The target is a phage ABA sandwich domain-containing protein from Bacillus cereus: MKKEKYVWNKEYTWDELNNFEKDELVAIFVMELDSIVGTEPNIEWYYNKYLEGGFHYTTFLPDALTLVRVLTKDNDIQFAVKYNGKEFMCCFHSITKTPIYSCCKTLEEAICLAALRHCKIEI

The starting design is an 84-residue minibinder: MMSKKLKEAIEEFEDFLEEAKEKDEWNYDNPSEEALKIAAKLFKNIIKAANDDDLFVELRLDGKSGRFKPFVFDPEEYMKKLKK

The binder's second helix lies on a largely hydrophobic target surface that includes L61, P62, F79, V81, Y83 and F88. Its first strand pairs with the target strand running from Q78 to Y83, and one of its loops meets the target's positively charged R69 and K73. All structures and binding effects here are model predictions, and experiments might show something different.

The first mutant combines F43W in the binder's second helix with M79F in its third, and the result is a predicted loss. Originally, F43 rests against target F79, while M79 only grazes target Y101. The mutant cannot be placed reliably, so its new contacts are unknown. Tryptophan may be too bulky here, but either swap could be responsible, and neither is kept.

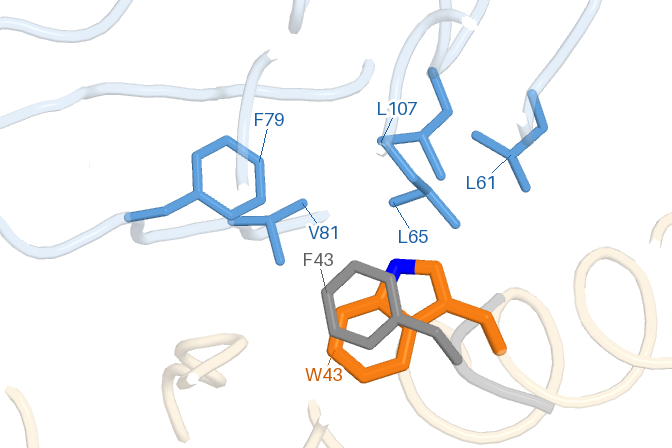
F43W, with the old side chain in gray, the new one in orange, and target L61, L65, F79, V81 and L107 in blue. Throughout, dashed lines are the polar contacts of just the one model drawn; the text follows the consensus of the predictions, so the two can differ.

E58R, in the first strand, leaves predicted binding about the same. Glutamate lies against target Q78, and arginine keeps that contact while hydrogen bonding to target Q78 and H93. Elsewhere, binder Y28 loses its packing against target R69. A negative charge seems unnecessary at position 58. The starting sequence remains the working design.

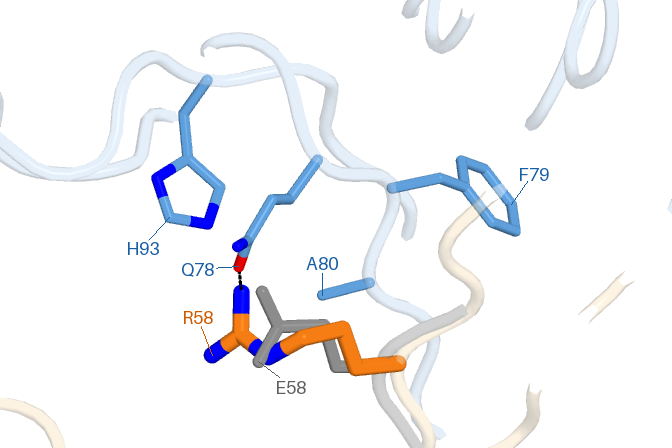
E58R beside target Q78, F79, A80 and H93.

K48L, in the second helix, brings a large predicted gain. Lysine has no consistent partner on the target, whereas leucine settles against target Y83. A nonpolar side chain probably suits this aromatic ring and extends the helix's hydrophobic face. Farther away, binder D29 gains a backbone hydrogen bond to target R69 and binder L61 meets target T72 and K73, although binder Y28 stops packing against R69. K48L joins the working design.

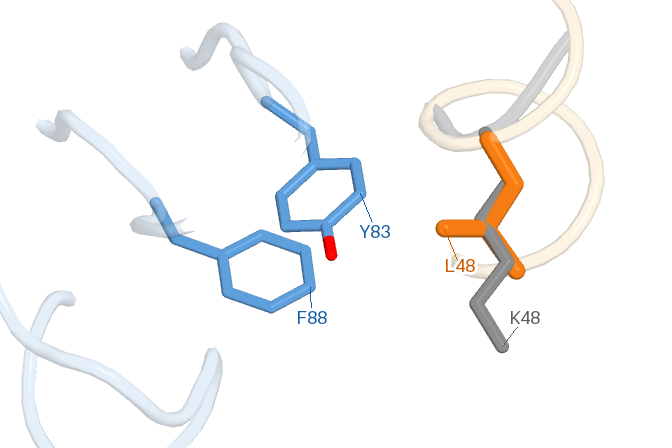
K48L with target Y83 and F88.

A large predicted loss follows from K37N, earlier in the same helix. Lysine lies across target F60 and P62, which asparagine hardly reaches. The likely explanation is that lysine's hydrocarbon stem supplies nonpolar surface that a short, polar amide cannot. Binder L61 also loses contact with target K73, while binder Y28 gains a hydrogen bond to the backbone of target R69. K37 stays.

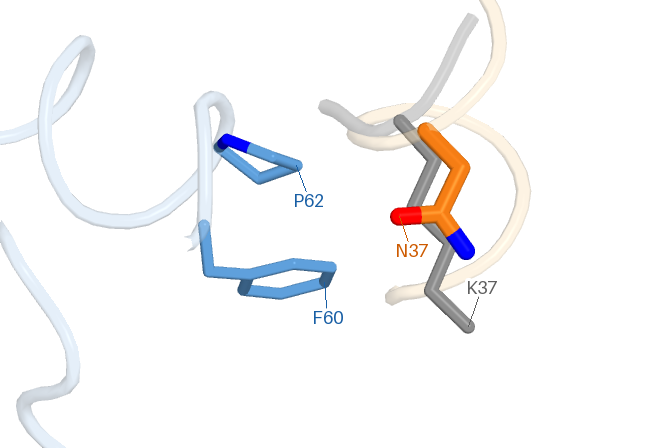
K37N next to target F60 and P62.

Pairing F56Y with E58D in the first strand gives a large predicted loss. Tyrosine touches target K82 and Y101 just as phenylalanine does, but aspartate, a carbon shorter than glutamate, all but loses target Q78. That points toward E58D, though a cost from tyrosine's hydroxyl cannot be excluded. Binder L61 also comes away from target T72 and K73. Both swaps are dropped.

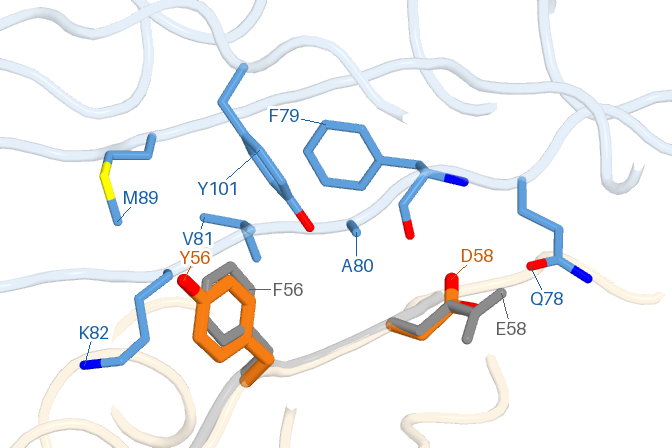
F56Y and E58D with target Q78, A80, K82 and Y101.

The mutant carrying D29M in a loop and A40R in the second helix shows a large predicted loss. In the working design, D29 forms a salt bridge with target K73 and a backbone hydrogen bond to target R69, while A40 sits against target L61 and P62. No dependable arrangement emerges for the mutant. Methionine cannot form the salt bridge, and arginine may not fit where alanine does, so either could explain the outcome. The pair is discarded.

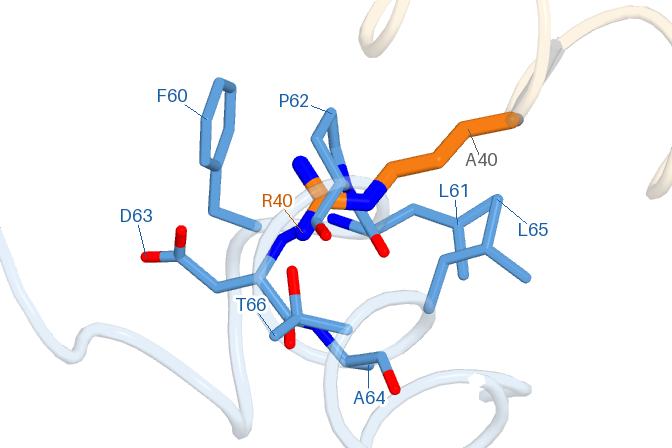
A40R, with the mutant laid onto the earlier design's pose, near target L61, P62 and L65.

For the loop swap N30Q, the outcome is a predicted loss. Asparagine and glutamine both merely brush target R69, so the contacts do not explain the difference. The working design keeps N30.

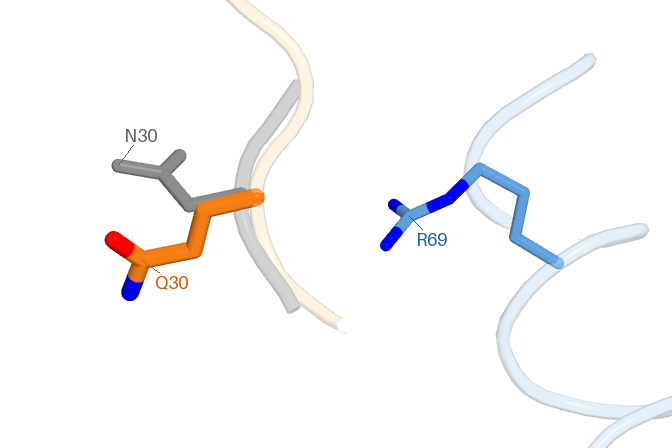
N30Q beside target R69.

L55I, just before the first strand, together with E58D produces a large predicted loss. Either residue at position 55 scarcely meets target K82. Aspartate this time trades target Q78 for contact with target A80 and a hydrogen bond to target H93. Meanwhile, binder K37 loses target P62, and binder L61 loses target T72 and K73. E58D is a plausible common cause of this loss and the earlier one with F56Y, but it is not tested alone. Neither swap is retained.

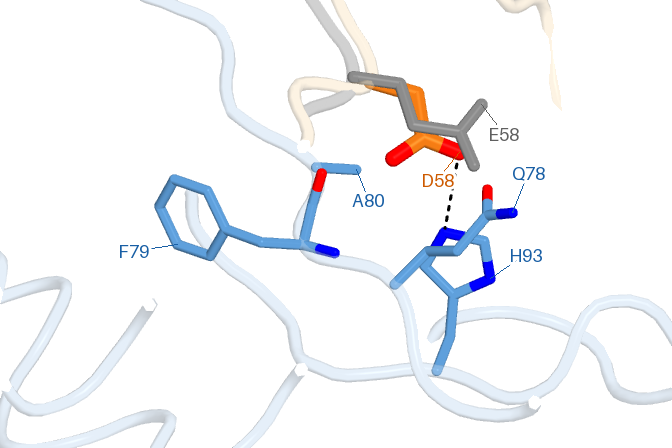
E58D among target Q78, F79, A80 and H93.

Y28P in the loop and L61Q in the first strand deliver a large predicted gain. Proline gives up tyrosine's contact with target K73 but preserves the backbone hydrogen bond to target R69, and it may stiffen the loop. Where leucine simply leans on target T72 and K73, glutamine stays against T72 and hydrogen bonds to both T72 and the backbone of R69. An amide seems well matched to these polar groups, although the credit cannot be divided between the swaps. Both enter the working design alongside K48L.

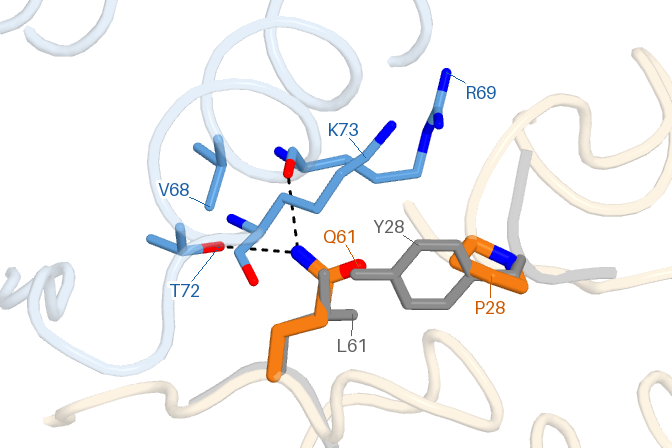
L61Q and Y28P with target V68, R69, T72 and K73.

With N51G in the second helix and G63K in the loop after the first strand, there is a large predicted loss. Asparagine contacts target Y83 and N84, whereas glycine only skims Y83 and may loosen the helix. Position 63 has no lasting target contact in either form, but lysine could strain a turn that suits glycine. Binder P28 and D29 also lose their hydrogen bonds to target R69, and the salt bridge to target K73 breaks. The mutant is set aside.

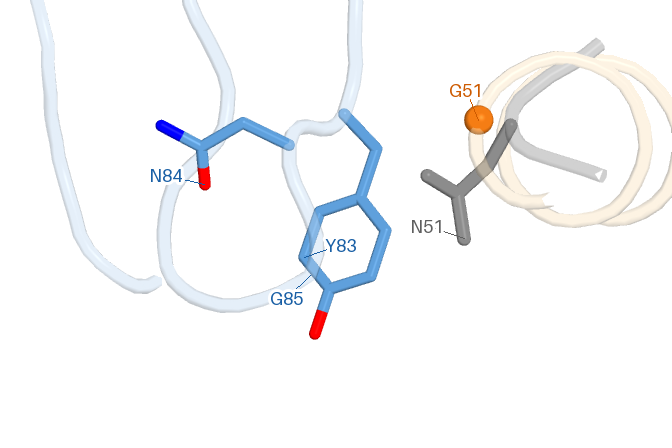
N51G near target Y83, N84 and G85.

Predicted binding is essentially unchanged by E58V. In the current working design, this strand glutamate touches target Q78 and hydrogen bonds to target H93. Valine lacks that bond but lies against target Q78 and A80, while binder F56 and P75 pick up target Y101 and K82, respectively. The added packing may offset the missing bond. E58 is kept.

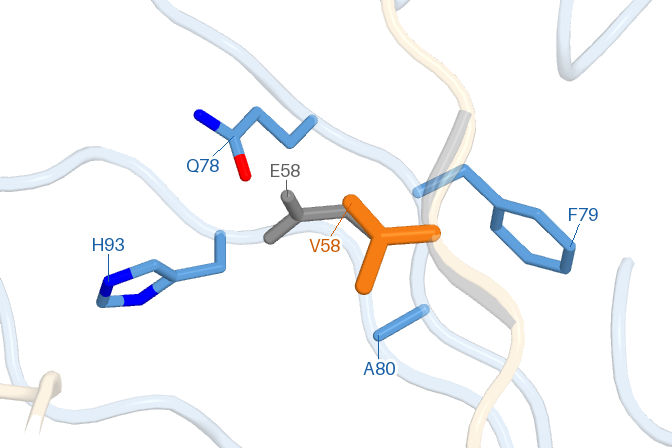
E58V with target Q78, F79, A80 and H93.

Two swaps in the second helix, K37V and N51I, come out about even in the prediction. Valine holds on to target P62 but not F60, and isoleucine to target Y83 but not N84. Binder L48 loses target Y83, while binder F56 and L59 gain packing with target Y101 and F79. Set beside K37N, this suggests that nonpolar contact with P62 matters more than charge at position 37. The working design does not change.

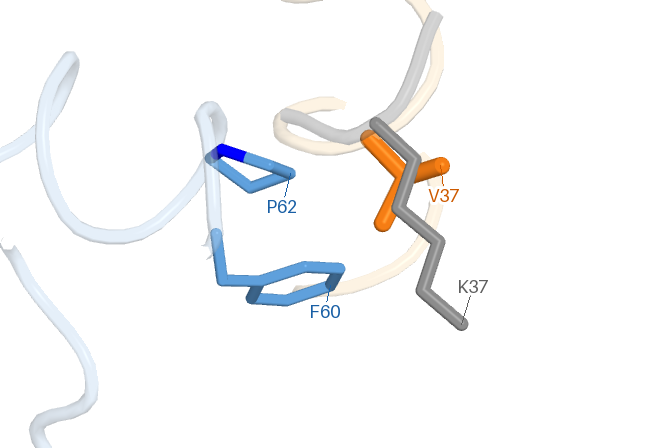
K37V beside target F60 and P62.

Changing the loop with D29W and P31E leads to a large predicted loss. Tryptophan rests on target L65, giving up aspartate's salt bridge to target K73 and its backbone bond to target R69. Glutamate finds no stable replacement for proline's contact with R69. Binder K37 and F43 also lose target P62 and V81, despite some new contacts elsewhere. The loop's weakened hold on the two basic residues is a likely cause, and neither swap goes forward.

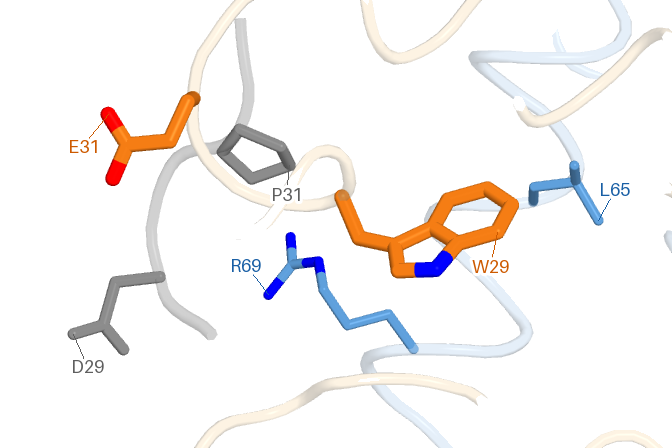
D29W and P31E, with the old binder laid onto the new pose, near target L65 and R69.

Q61P in the first strand, combined with G63L in the following loop, registers a large predicted loss. Proline loses glutamine's hydrogen bonds to target R69 and T72, and its ring may also distort the strand. Leucine makes only glancing contact with target K73, where glycine has no steady partner, and binder F68 separates from target V68. The lost bonds offer one explanation, and replacing the flexible glycine offers another. Q61 and G63 remain.

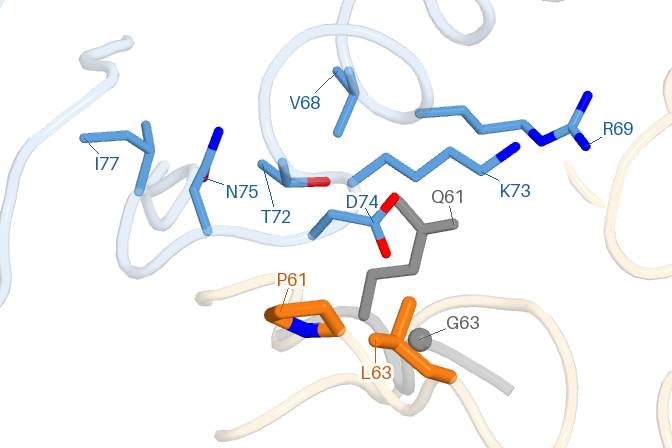
Q61P and G63L with target V68, R69, T72, K73 and N75.

K37V returns with L82Y in the third helix, for no appreciable predicted change. Valine again keeps target P62 and loses F60. Leucine touches target P99 and Y101, whereas tyrosine lies against target H93, I95 and P99 and hydrogen bonds to target Q78. Binder Y78 adds a hydrogen bond to target Y101, but binder F43 loses target L65. These exchanges appear to balance, and the mutant is not adopted.

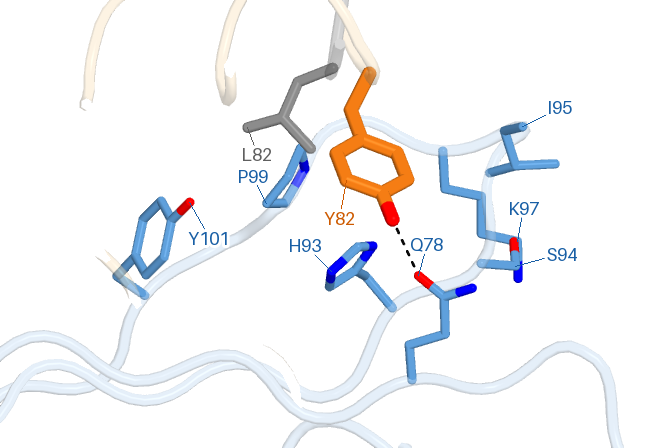
L82Y among target Q78, H93, I95, P99 and Y101.

A39V in the second helix and E58Y in the first strand amount to a predicted loss. Valine turns alanine's faint contact with target L65 into closer packing. Tyrosine meets target Q78 and A80 without glutamate's bond to target H93, but E58V makes the same trade at no evident cost. The trouble may instead be a shift in how the binder sits: binder L36 gains target P62 and L65, while binder F43 loses target L65 and V81, and binder D29 loses its bond to target R69. Both swaps are left out.

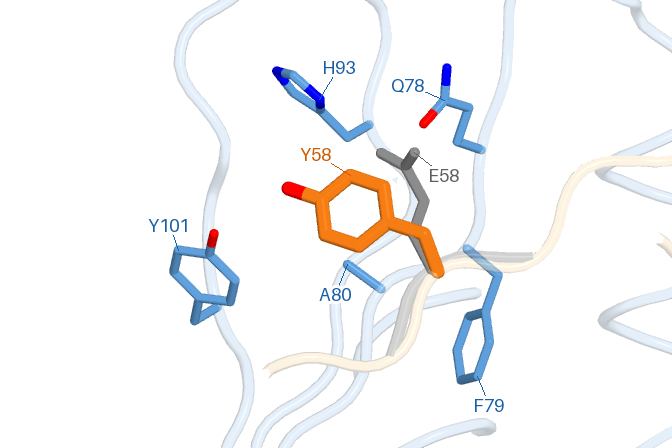
E58Y with target Q78, F79, A80, H93 and Y101.

Introducing K44R in the second helix and L59R in the first strand results in a large predicted loss. Beforehand, K44 lies along target L61 and L107, and the backbone of L59 pairs with that of target F79. The mutant's placement is too uncertain to assign contacts. A bulky charged group at position 59 might disrupt the strand pairing, though K44R could also contribute. Neither is kept.

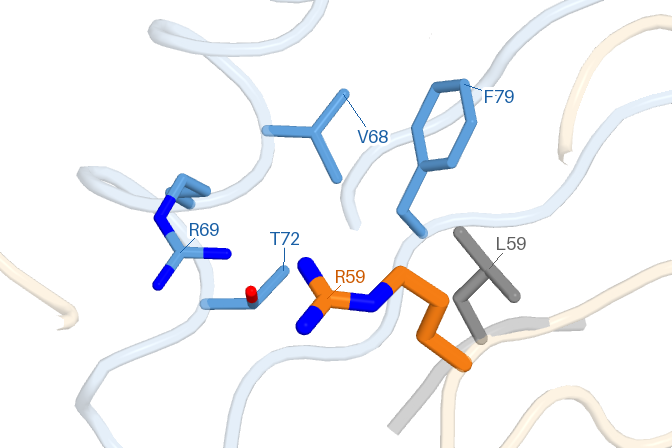
L59R near target V68, R69, T72 and F79.

The best design overall carries Y28P, K48L and L61Q, a large predicted gain over the start: MMSKKLKEAIEEFEDFLEEAKEKDEWNPDNPSEEALKIAAKLFKNIILAANDDDLFVELRQDGKSGRFKPFVFDPEEYMKKLKK

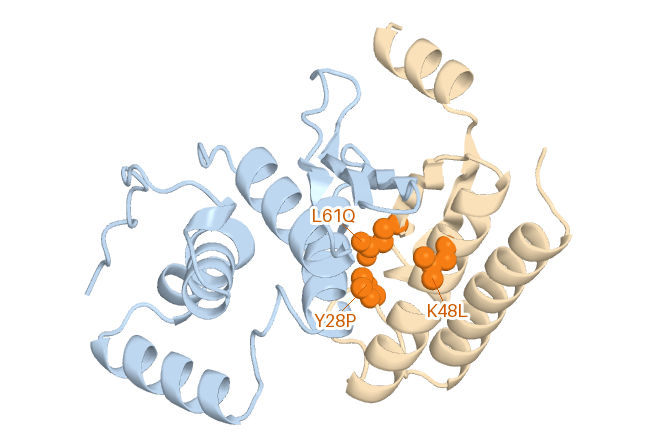
The final complex, with the target in pale blue, the binder in pale orange, and the side chains changed by Y28P, K48L and L61Q as orange spheres.

The predictions favor a binder that presents a long nonpolar helical face to this target. Binder A40, F43, K44 and I47 cover target L61, P62, L65, F79, V81 and L107, and leucine at 48 extends that face over target Y83 and F88. K48L is the only predicted gain traced to a single swap. Binder position 37 appears to need hydrocarbon against target P62, which lysine or valine can supply and asparagine does not.

Beside the helix, the predictions favor backbone pairing of binder V57 and L59 with target V81 and F79, along with polar partners for target R69, T72 and K73. These come from aspartate at binder position 29 and from glutamine at 61, introduced together with proline at 28. Binder D54 adds a salt bridge to target K82. Position 58 of the binder accepts glutamate, arginine or valine, and extra contacts there or at 82 do not guarantee a predicted gain.

The swaps most clearly worth avoiding are K37N and N30Q, each tested alone. Paired swaps give less certain warnings against enlarging binder A40 or F43, replacing D29, P31 or G63, and placing glycine at 51, aspartate or tyrosine at 58, arginine at 59 or proline at 61.